Target, the IIabc component of a Brachyspira PTS system (possibly one domain of it): MELNYKKIAEDILSKVGKDNIESLSFCATRLRFIVKNREQIKDAEVEKIEGVTGVFYNSGQYQVVLGKNVKDVYDEIAKLGVTTL

Starting design, a 78-residue minibinder: SSPEDRRIAERIMEEFGKFMAKNAPSGLSDEELARIWIKLAAKYDPLFRRVAKLLREAFKKDYPLLLPVFEKVMKEIQ

Modelled complex:
Amino acid sequence: MELNYKKIAEDILSKVGKDNIESLSFCATRLRFIVKNREQIKDAEVEKIEGVTGVFYNSGQYQVVLGKNVKDVYDEIAKLGVTTL
Amino acid sequence: SSPEDRRIAERIMEEFGKFMAKNAPSGLSDEELARIWIKLAAKYDPLFRRVAKLLREAFKKDYPLLLPVFEKVMKEIQ
Repeated sequence: MELNYKKIAEDILSKVGKDNIESLSFCATRLRFIVKNREQIKDAEVEKIEGVTGVFYNSGQYQVVLGKNVKDVYDEIAKLGVTTL
Repeated sequence: SSPEDRRIAERIMEEFGKFMAKNAPSGLSDEELARIWIKLAAKYDPLFRRVAKLLREAFKKDYPLLLPVFEKVMKEIQ
């Protein structure tokens, strides 16, 4: 079954908080959010989102592991008006 | 490619994805992690070489930023 990347992107933005995001970049397997307030994000809620296989915070970035789906989800988030790097 | 070869390549790529997810918080880059895994998989999975062309195409499709890592490792272990 094919993943609904738009829904995944919307769910991620809902849990991370669109107004909490200063910028977004990605690497081969992860989204990297610079966020205003890391403590507002409930990791367990992000981890429940389809396609998310882990989350962590390091190097000043909230990182969401999406593996092979990362680019497709990134593209959908970018369409939703998030500042991208 | 045969259905069996496709299943083998899919299994190997699934194992790669699990490794990358598990070790994402490690502090190593995706490139460093991928290099470690590809070298180990090539050494210890006897079916790796059989499906190498399919693995290359899977990296190109699913992990394009890591395709150079795959190519470099394959060159080193030939």

The target's site combines a loop of Cys27, Ala28 and Thr29, a second loop carrying Gly67 and Lys68, and strand residues Phe26, Arg30, Thr53, Gly54, Phe56 and Val65. All structures and binding effects here are computed and would need testing in the laboratory. Mutations are always in the binder, and the starting design is the first running best.

## Position 65

Problem: Leu65, in helix 4, rests against target Ala28. What happens with tryptophan in its place?

Solution: The variant ranks far worse, with no reliable binding mode. The large indole may fit poorly against this loop.

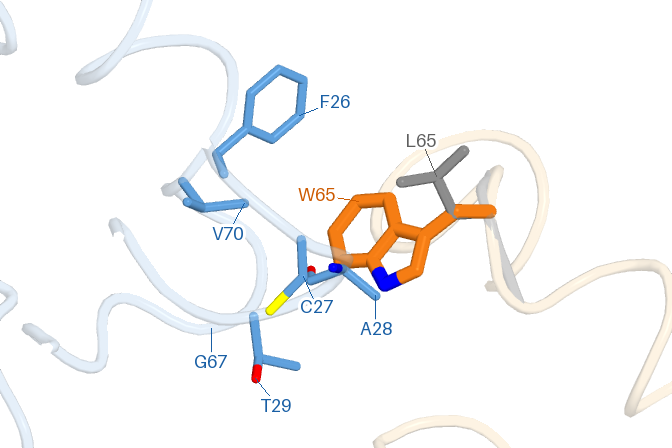
Tryptophan (orange) in place of Leu65 (gray), overlaid on the earlier pose near target Cys27, Ala28 and Thr29 (blue). Here and below, any dashes link polar atoms that lie close in one sampled model; only those that persist from model to model count as bonds in the text.

## Positions 24, 63 and 66

Problem: Ala24 touches target Phe56, Tyr63 meets target Thr29, Gly67 and Lys68, and Leu66 touches target Ala28. How do methionine, glutamate and valine fare in their respective places?

Solution: Predicted affinity is much lower, and the pose becomes uncertain. Losing tyrosine's broad ring could matter, but three contacts change together.

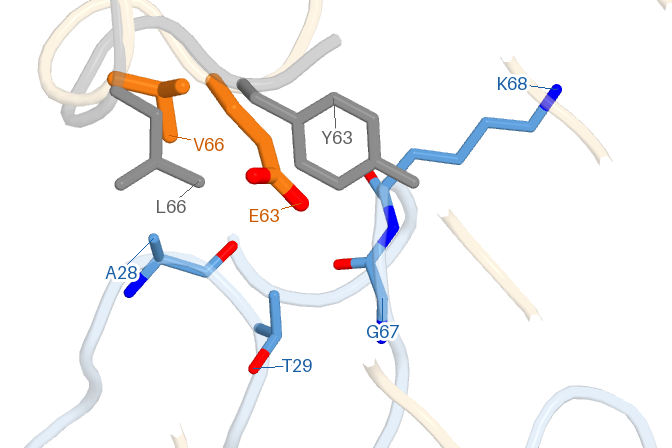
Glutamate 63 and valine 66, overlaid on the earlier pose near target Ala28, Thr29 and Lys68.

## Positions 10, 14 and 65

Problem: Glu10 and Glu14, in helix 1, make no lasting target contact. What about lysine in place of both, with glutamine in place of Leu65 beside target Ala28?

Solution: This ranks far worse and cannot be placed with confidence. Polar glutamine may suit alanine's methyl group poorly, though the charge reversals could also contribute.

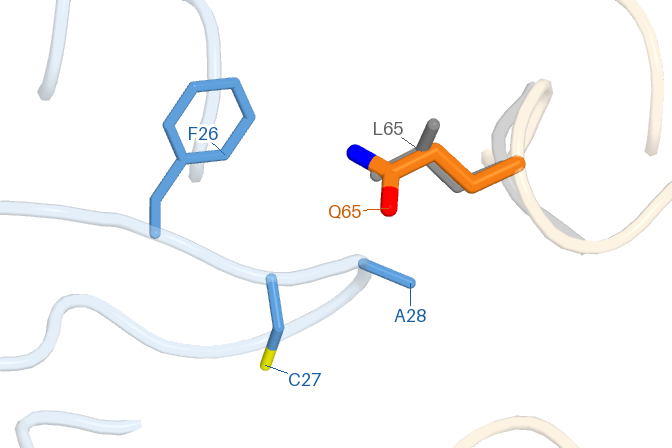
Glutamine in place of Leu65, with target Phe26, Cys27 and Ala28.

## Positions 24, 25 and 62

Problem: Ala24 and the loop residue Pro25 lie against target Phe56, while Asp62, in helix 3, touches target Lys68. What do valine, phenylalanine and tyrosine do in their respective places?

Solution: The combination is predicted to be very damaging, leaving no dependable pose. All three side chains grow, so crowding is plausible.

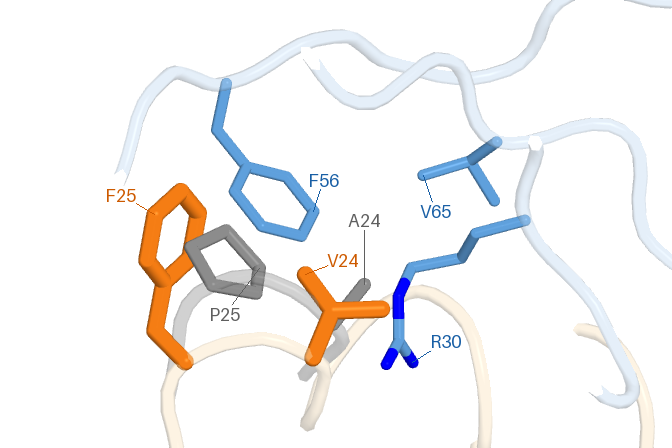
Valine 24 and phenylalanine 25, with target Arg30, Phe56 and Val65.

## Position 30

Problem: Asp30, in helix 2, nestles against target Ala28 and Thr29. It hydrogen-bonds to their backbone and to the threonine side chain, and forms a salt bridge with target Arg30. What does glutamate in its place do?

Solution: The variant ranks far better and becomes the running best. Glu30 keeps those interactions and adds packing against target Cys27 and Arg30. Its extra methylene probably lets the carboxylate settle more comfortably into the loop.

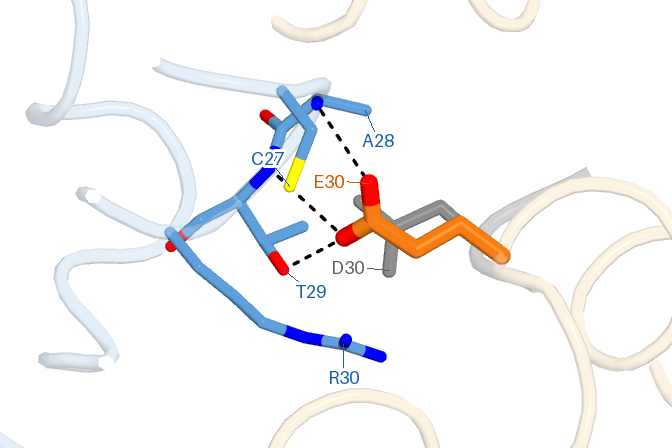
Glutamate in place of Asp30, with target Cys27, Ala28, Thr29 and Arg30.

## Positions 21, 25 and 33

Problem: Ala21 grazes target Thr53 and Val65, Pro25 touches target Phe56, and Leu33 has no persistent target contact. How do tryptophan, valine and tyrosine fare in their respective places?

Solution: Predicted affinity falls sharply, and no clear pose emerges. Tryptophan may be too large for the gap beside the strands, although its effect is not isolated.

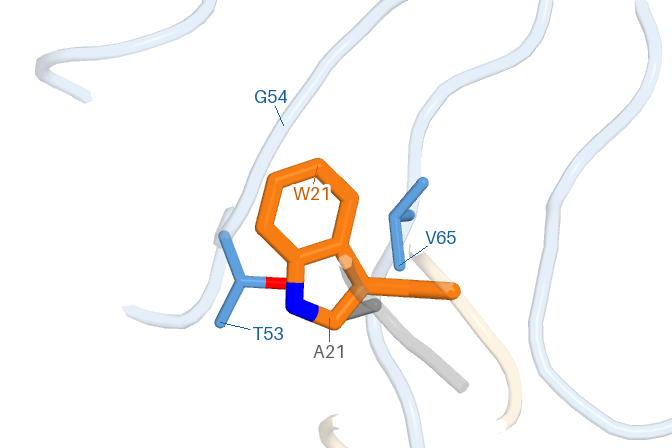
Tryptophan in place of Ala21, with target Thr53, Gly54 and Val65.

## Positions 24, 25 and 33

Problem: Consider arginine in place of Ala24 and lysine in place of Pro25, both by target Phe56, plus methionine in place of the noncontacting Leu33. What follows?

Solution: The variant ranks far worse, its placement unresolved. Long positive side chains may be poor substitutes for compact nonpolar ones, especially with target Arg30 nearby.

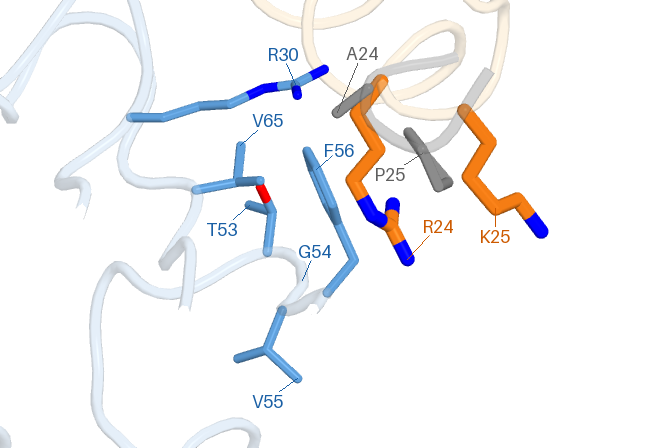
Arginine 24 and lysine 25, with target Arg30, Thr53 and Phe56.

## Positions 20, 33 and 66

Problem: Met20, in helix 1, leans on target Thr29, Leu33 makes no regular target contact, and Leu66 meets target Ala28. What about isoleucine, glutamine and valine in their respective places?

Solution: The set is predicted to be highly damaging and yields no trustworthy pose. The shorter side chains at 20 and 66 may fall short of the loop, or glutamine may disturb the binder's own packing.

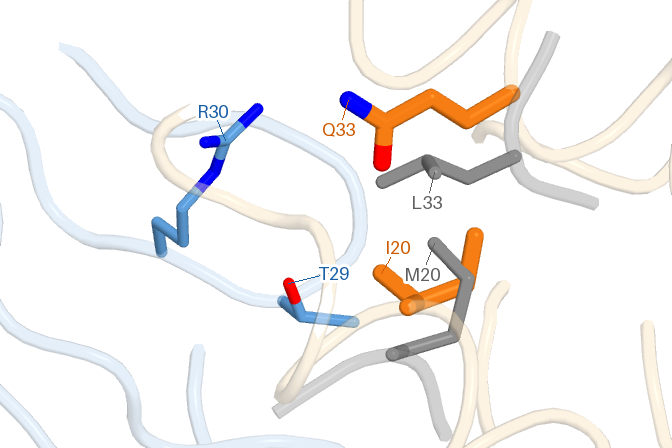
Isoleucine 20 and glutamine 33, with target Thr29 and Arg30.

## Positions 20, 24 and 66

Problem: Met20, Ala24 and Leu66 touch target Thr29, Phe56 and Ala28, respectively. How does the design respond to glutamine, aspartate and methionine in their places?

Solution: It ranks far worse, without a convincing binding mode. Two nonpolar contacts turn polar, which may be costly, but no single mutation can be blamed.

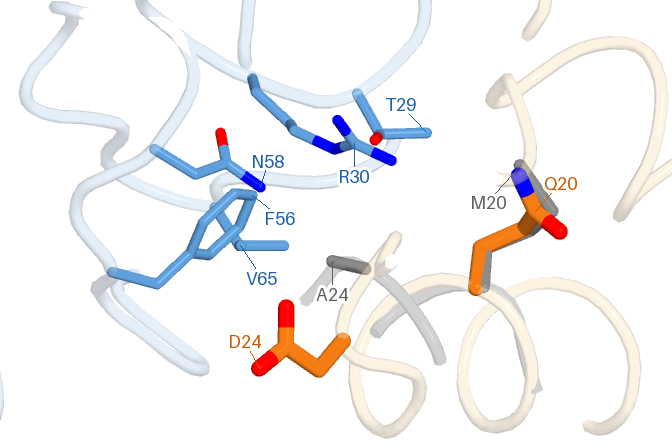
Glutamine 20 and aspartate 24, overlaid on the earlier pose near target Thr29, Arg30 and Phe56.

## Position 20

Problem: What does lysine in place of Met20, the neighbour of target Thr29, do alone?

Solution: Predicted affinity is much lower. The binder adopts a different pose, in which Lys20 has no consistent target contact. Lysine is long and flexible like methionine, so its charge is the likelier difficulty.

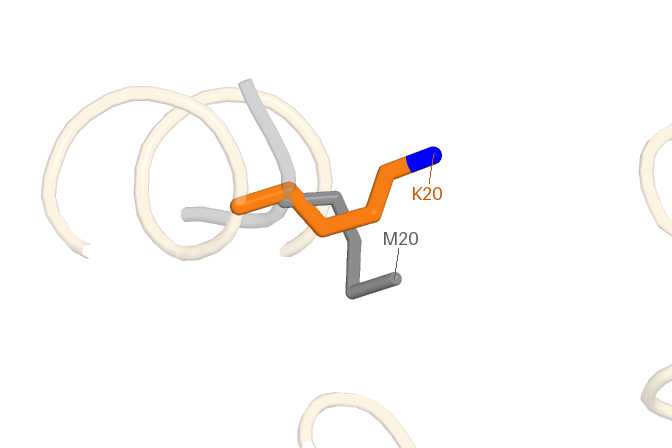
Lysine in place of Met20, with the old binder overlaid on the new pose and no target residue close enough to draw.

## Position 30

Problem: Glu30 hydrogen-bonds to the target's Ala28–Thr29 loop and pairs with target Arg30. What happens with asparagine in its place?

Solution: The variant ranks far worse, and the pose is no longer secure. Asparagine resembles the original aspartate in size but is neutral, suggesting that this loop favors a charged hydrogen-bond acceptor.

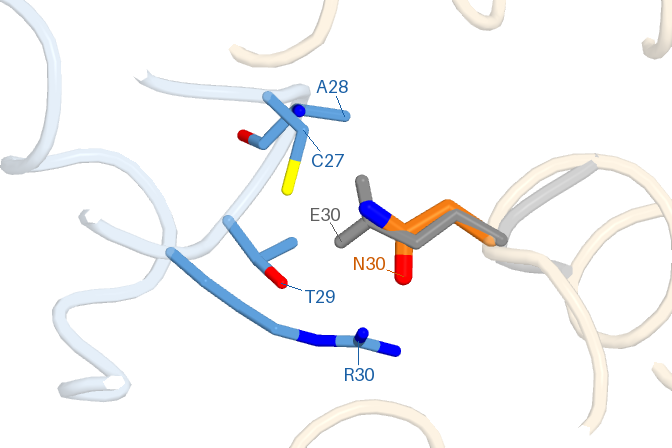
Asparagine in place of Glu30, overlaid on the earlier pose near target Ala28, Thr29 and Arg30.

## Positions 26, 30 and 72

Problem: Ser26 and Lys72 have no stable target contacts, whereas Glu30 spans target Cys27 to Arg30. How do aspartate in place of Ser26, aspartate in place of Glu30 and glutamate in place of Lys72 fare?

Solution: Predicted affinity drops steeply, with no reliable pose. Returning to aspartate presumably surrenders the earlier gain. Since the starting design holds a pose with Asp30, the other mutations may add to the loss.

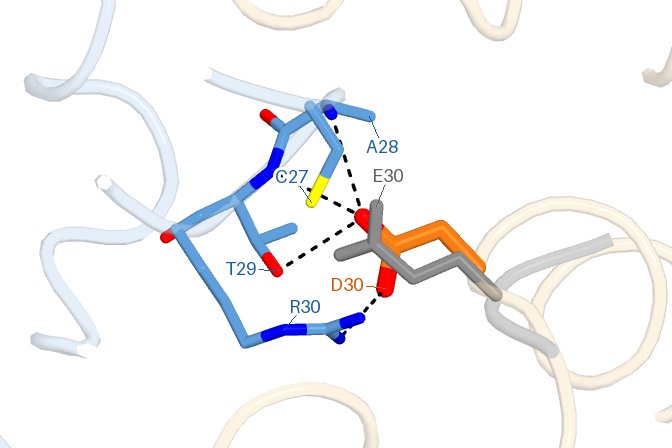
Aspartate in place of Glu30, with target Cys27, Ala28, Thr29 and Arg30.

## Position 65

Problem: In the running best, Leu65 touches target Cys27 as well as Ala28. What about tyrosine in its place?

Solution: This ranks far worse. Tyr65 meets target Phe26 instead, and binder Met20 loses its contact with target Thr29. As with tryptophan, an aromatic ring seems a poor fit, here perhaps shifting the binder.

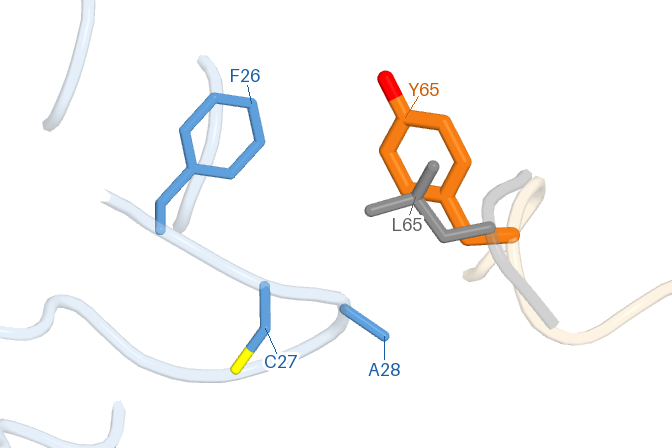
Tyrosine in place of Leu65, with target Phe26, Cys27 and Ala28.

## Position 30

Problem: What does alanine in place of Glu30 do, where the carboxylate engages target Ala28, Thr29 and Arg30?

Solution: The mutation is predicted to be severely damaging, leaving the placement in doubt. A methyl group cannot make those polar interactions, which supports reading Glu30 as an anchor.

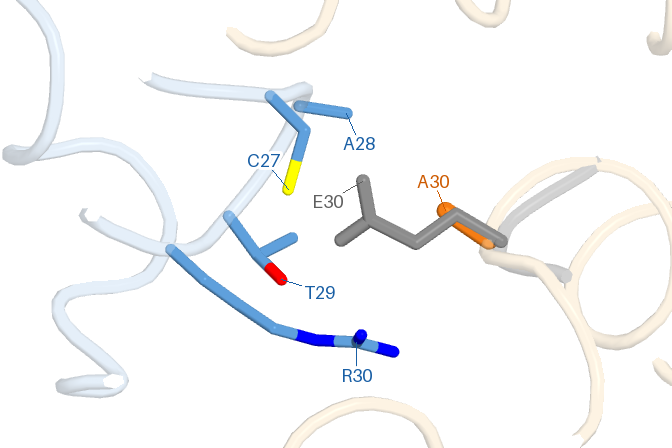
Alanine in place of Glu30, overlaid on the earlier pose near target Ala28, Thr29 and Arg30.

## Positions 7, 17 and 21

Problem: In helix 1, Arg7 and Gly17 lack lasting target contacts, and Ala21 just brushes target Thr53 and Val65. How do alanine, proline and serine fare in their respective places?

Solution: The variant ranks better, and all three mutations join the running best. Ser21 hydrogen-bonds to both the backbone and side chain of target Thr53, while Ala7 and Pro17 remain out of steady contact. The small hydroxyl is a plausible source of the gain, but it is not tested alone. The salt bridge from Glu30 to target Arg30 no longer appears, though their packing persists.

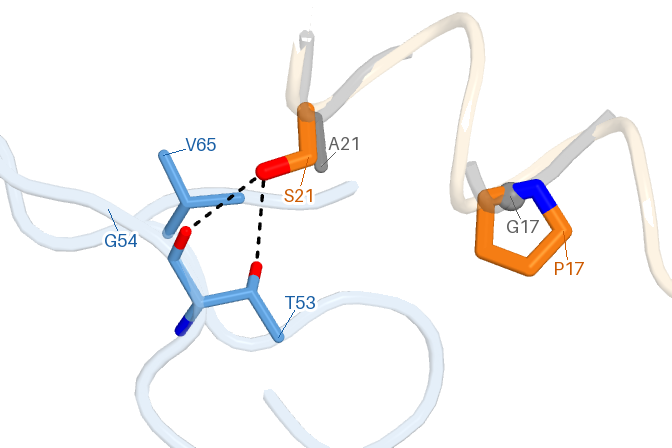
Serine 21 and proline 17, with target Thr53, Gly54 and Val65.

## Positions 30, 62 and 63

Problem: Glu30 grips the target's Ala28–Thr29 loop, Asp62 touches target Lys68, and Tyr63 meets target Thr29 and Lys68. What do asparagine, asparagine and arginine do in their respective places?

Solution: The design ranks far worse and has no well-defined pose. Asn30 has already had that effect alone, so little can be concluded about the other two.

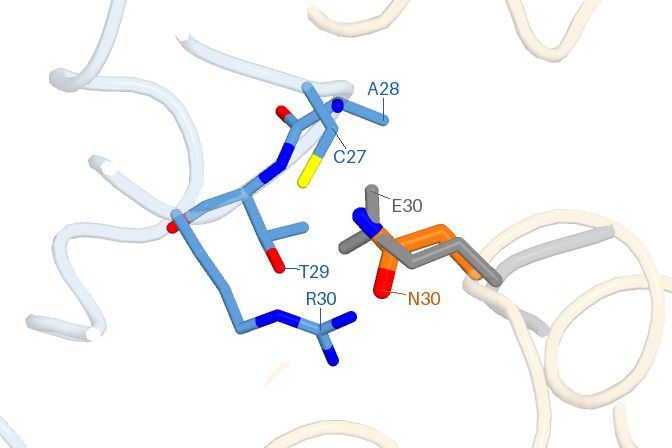
Asparagine in place of Glu30, overlaid on the earlier pose near target Cys27, Thr29 and Arg30.

## Position 25

Problem: Pro25 sits against target Phe56. What happens with isoleucine in its place?

Solution: Predicted affinity is much lower. Ile25 still touches target Phe56, but Met20 loses target Thr29 and Leu65 loses target Cys27. Proline's rigid ring may shape the binder's loop so that distant contacts line up.

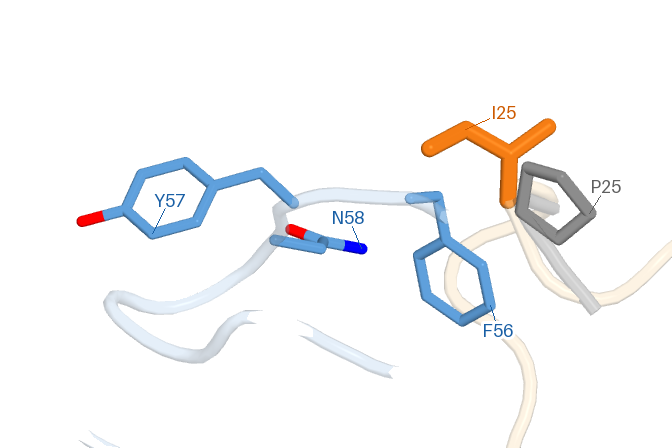
Isoleucine in place of Pro25, with target Phe56, Tyr57 and Asn58.

## Positions 21, 24 and 63

Problem: Ser21 hydrogen-bonds to target Thr53, Ala24 touches target Arg30 and Phe56, and Tyr63 meets target Thr29 and Lys68. How do alanine, leucine and histidine fare in their respective places?

Solution: The variant ranks far worse, with an uncertain pose. Alanine cannot make serine's hydrogen bonds, but earlier designs hold a pose with Ala21, so bulk at 24 or the smaller ring at 63 probably contributes.

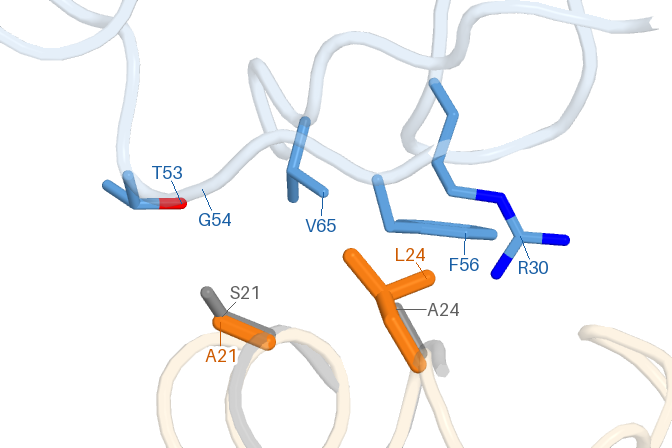
Alanine 21 and leucine 24, overlaid on the earlier pose near target Arg30, Thr53 and Phe56.

## What the target wants

The best design overall carries alanine in place of Arg7, proline in place of Gly17, serine in place of Ala21 and glutamate in place of Asp30. It ranks far better than the start and has a confidently predicted interface.

Final design: SSPEDRAIAERIMEEFPKFMSKNAPSGLSEEELARIWIKLAAKYDPLFRRVAKLLREAFKKDYPLLLPVFEKVMKEIQ

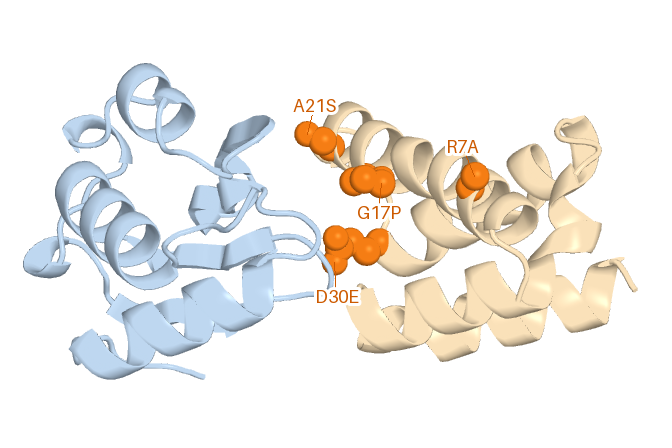
The final complex, with the target pale blue, the binder pale orange and the mutated side chains as orange spheres.

The predictions most clearly favor glutamate at binder position 30, hydrogen-bonding to target Ala28 and Thr29. Aspartate serves less well, and asparagine or alanine loses the pose. Around this anchor they favor nonpolar, nonaromatic side chains: Met20 against target Thr29, and Leu65 against target Cys27 and Ala28. Beside target Phe56, they favor proline at 25.

The evidence is softer for a small hydroxyl at 21 facing target Thr53, and for keeping Ala24 by target Phe56, Asp62 and Tyr63 by target Lys68, and Leu66 by target Ala28, since these positions change only in combinations. Every variant that enlarges Ala24 ranks far worse. The single mutations argue against lysine at 20, isoleucine at 25, a neutral side chain at 30 and an aromatic ring at 65.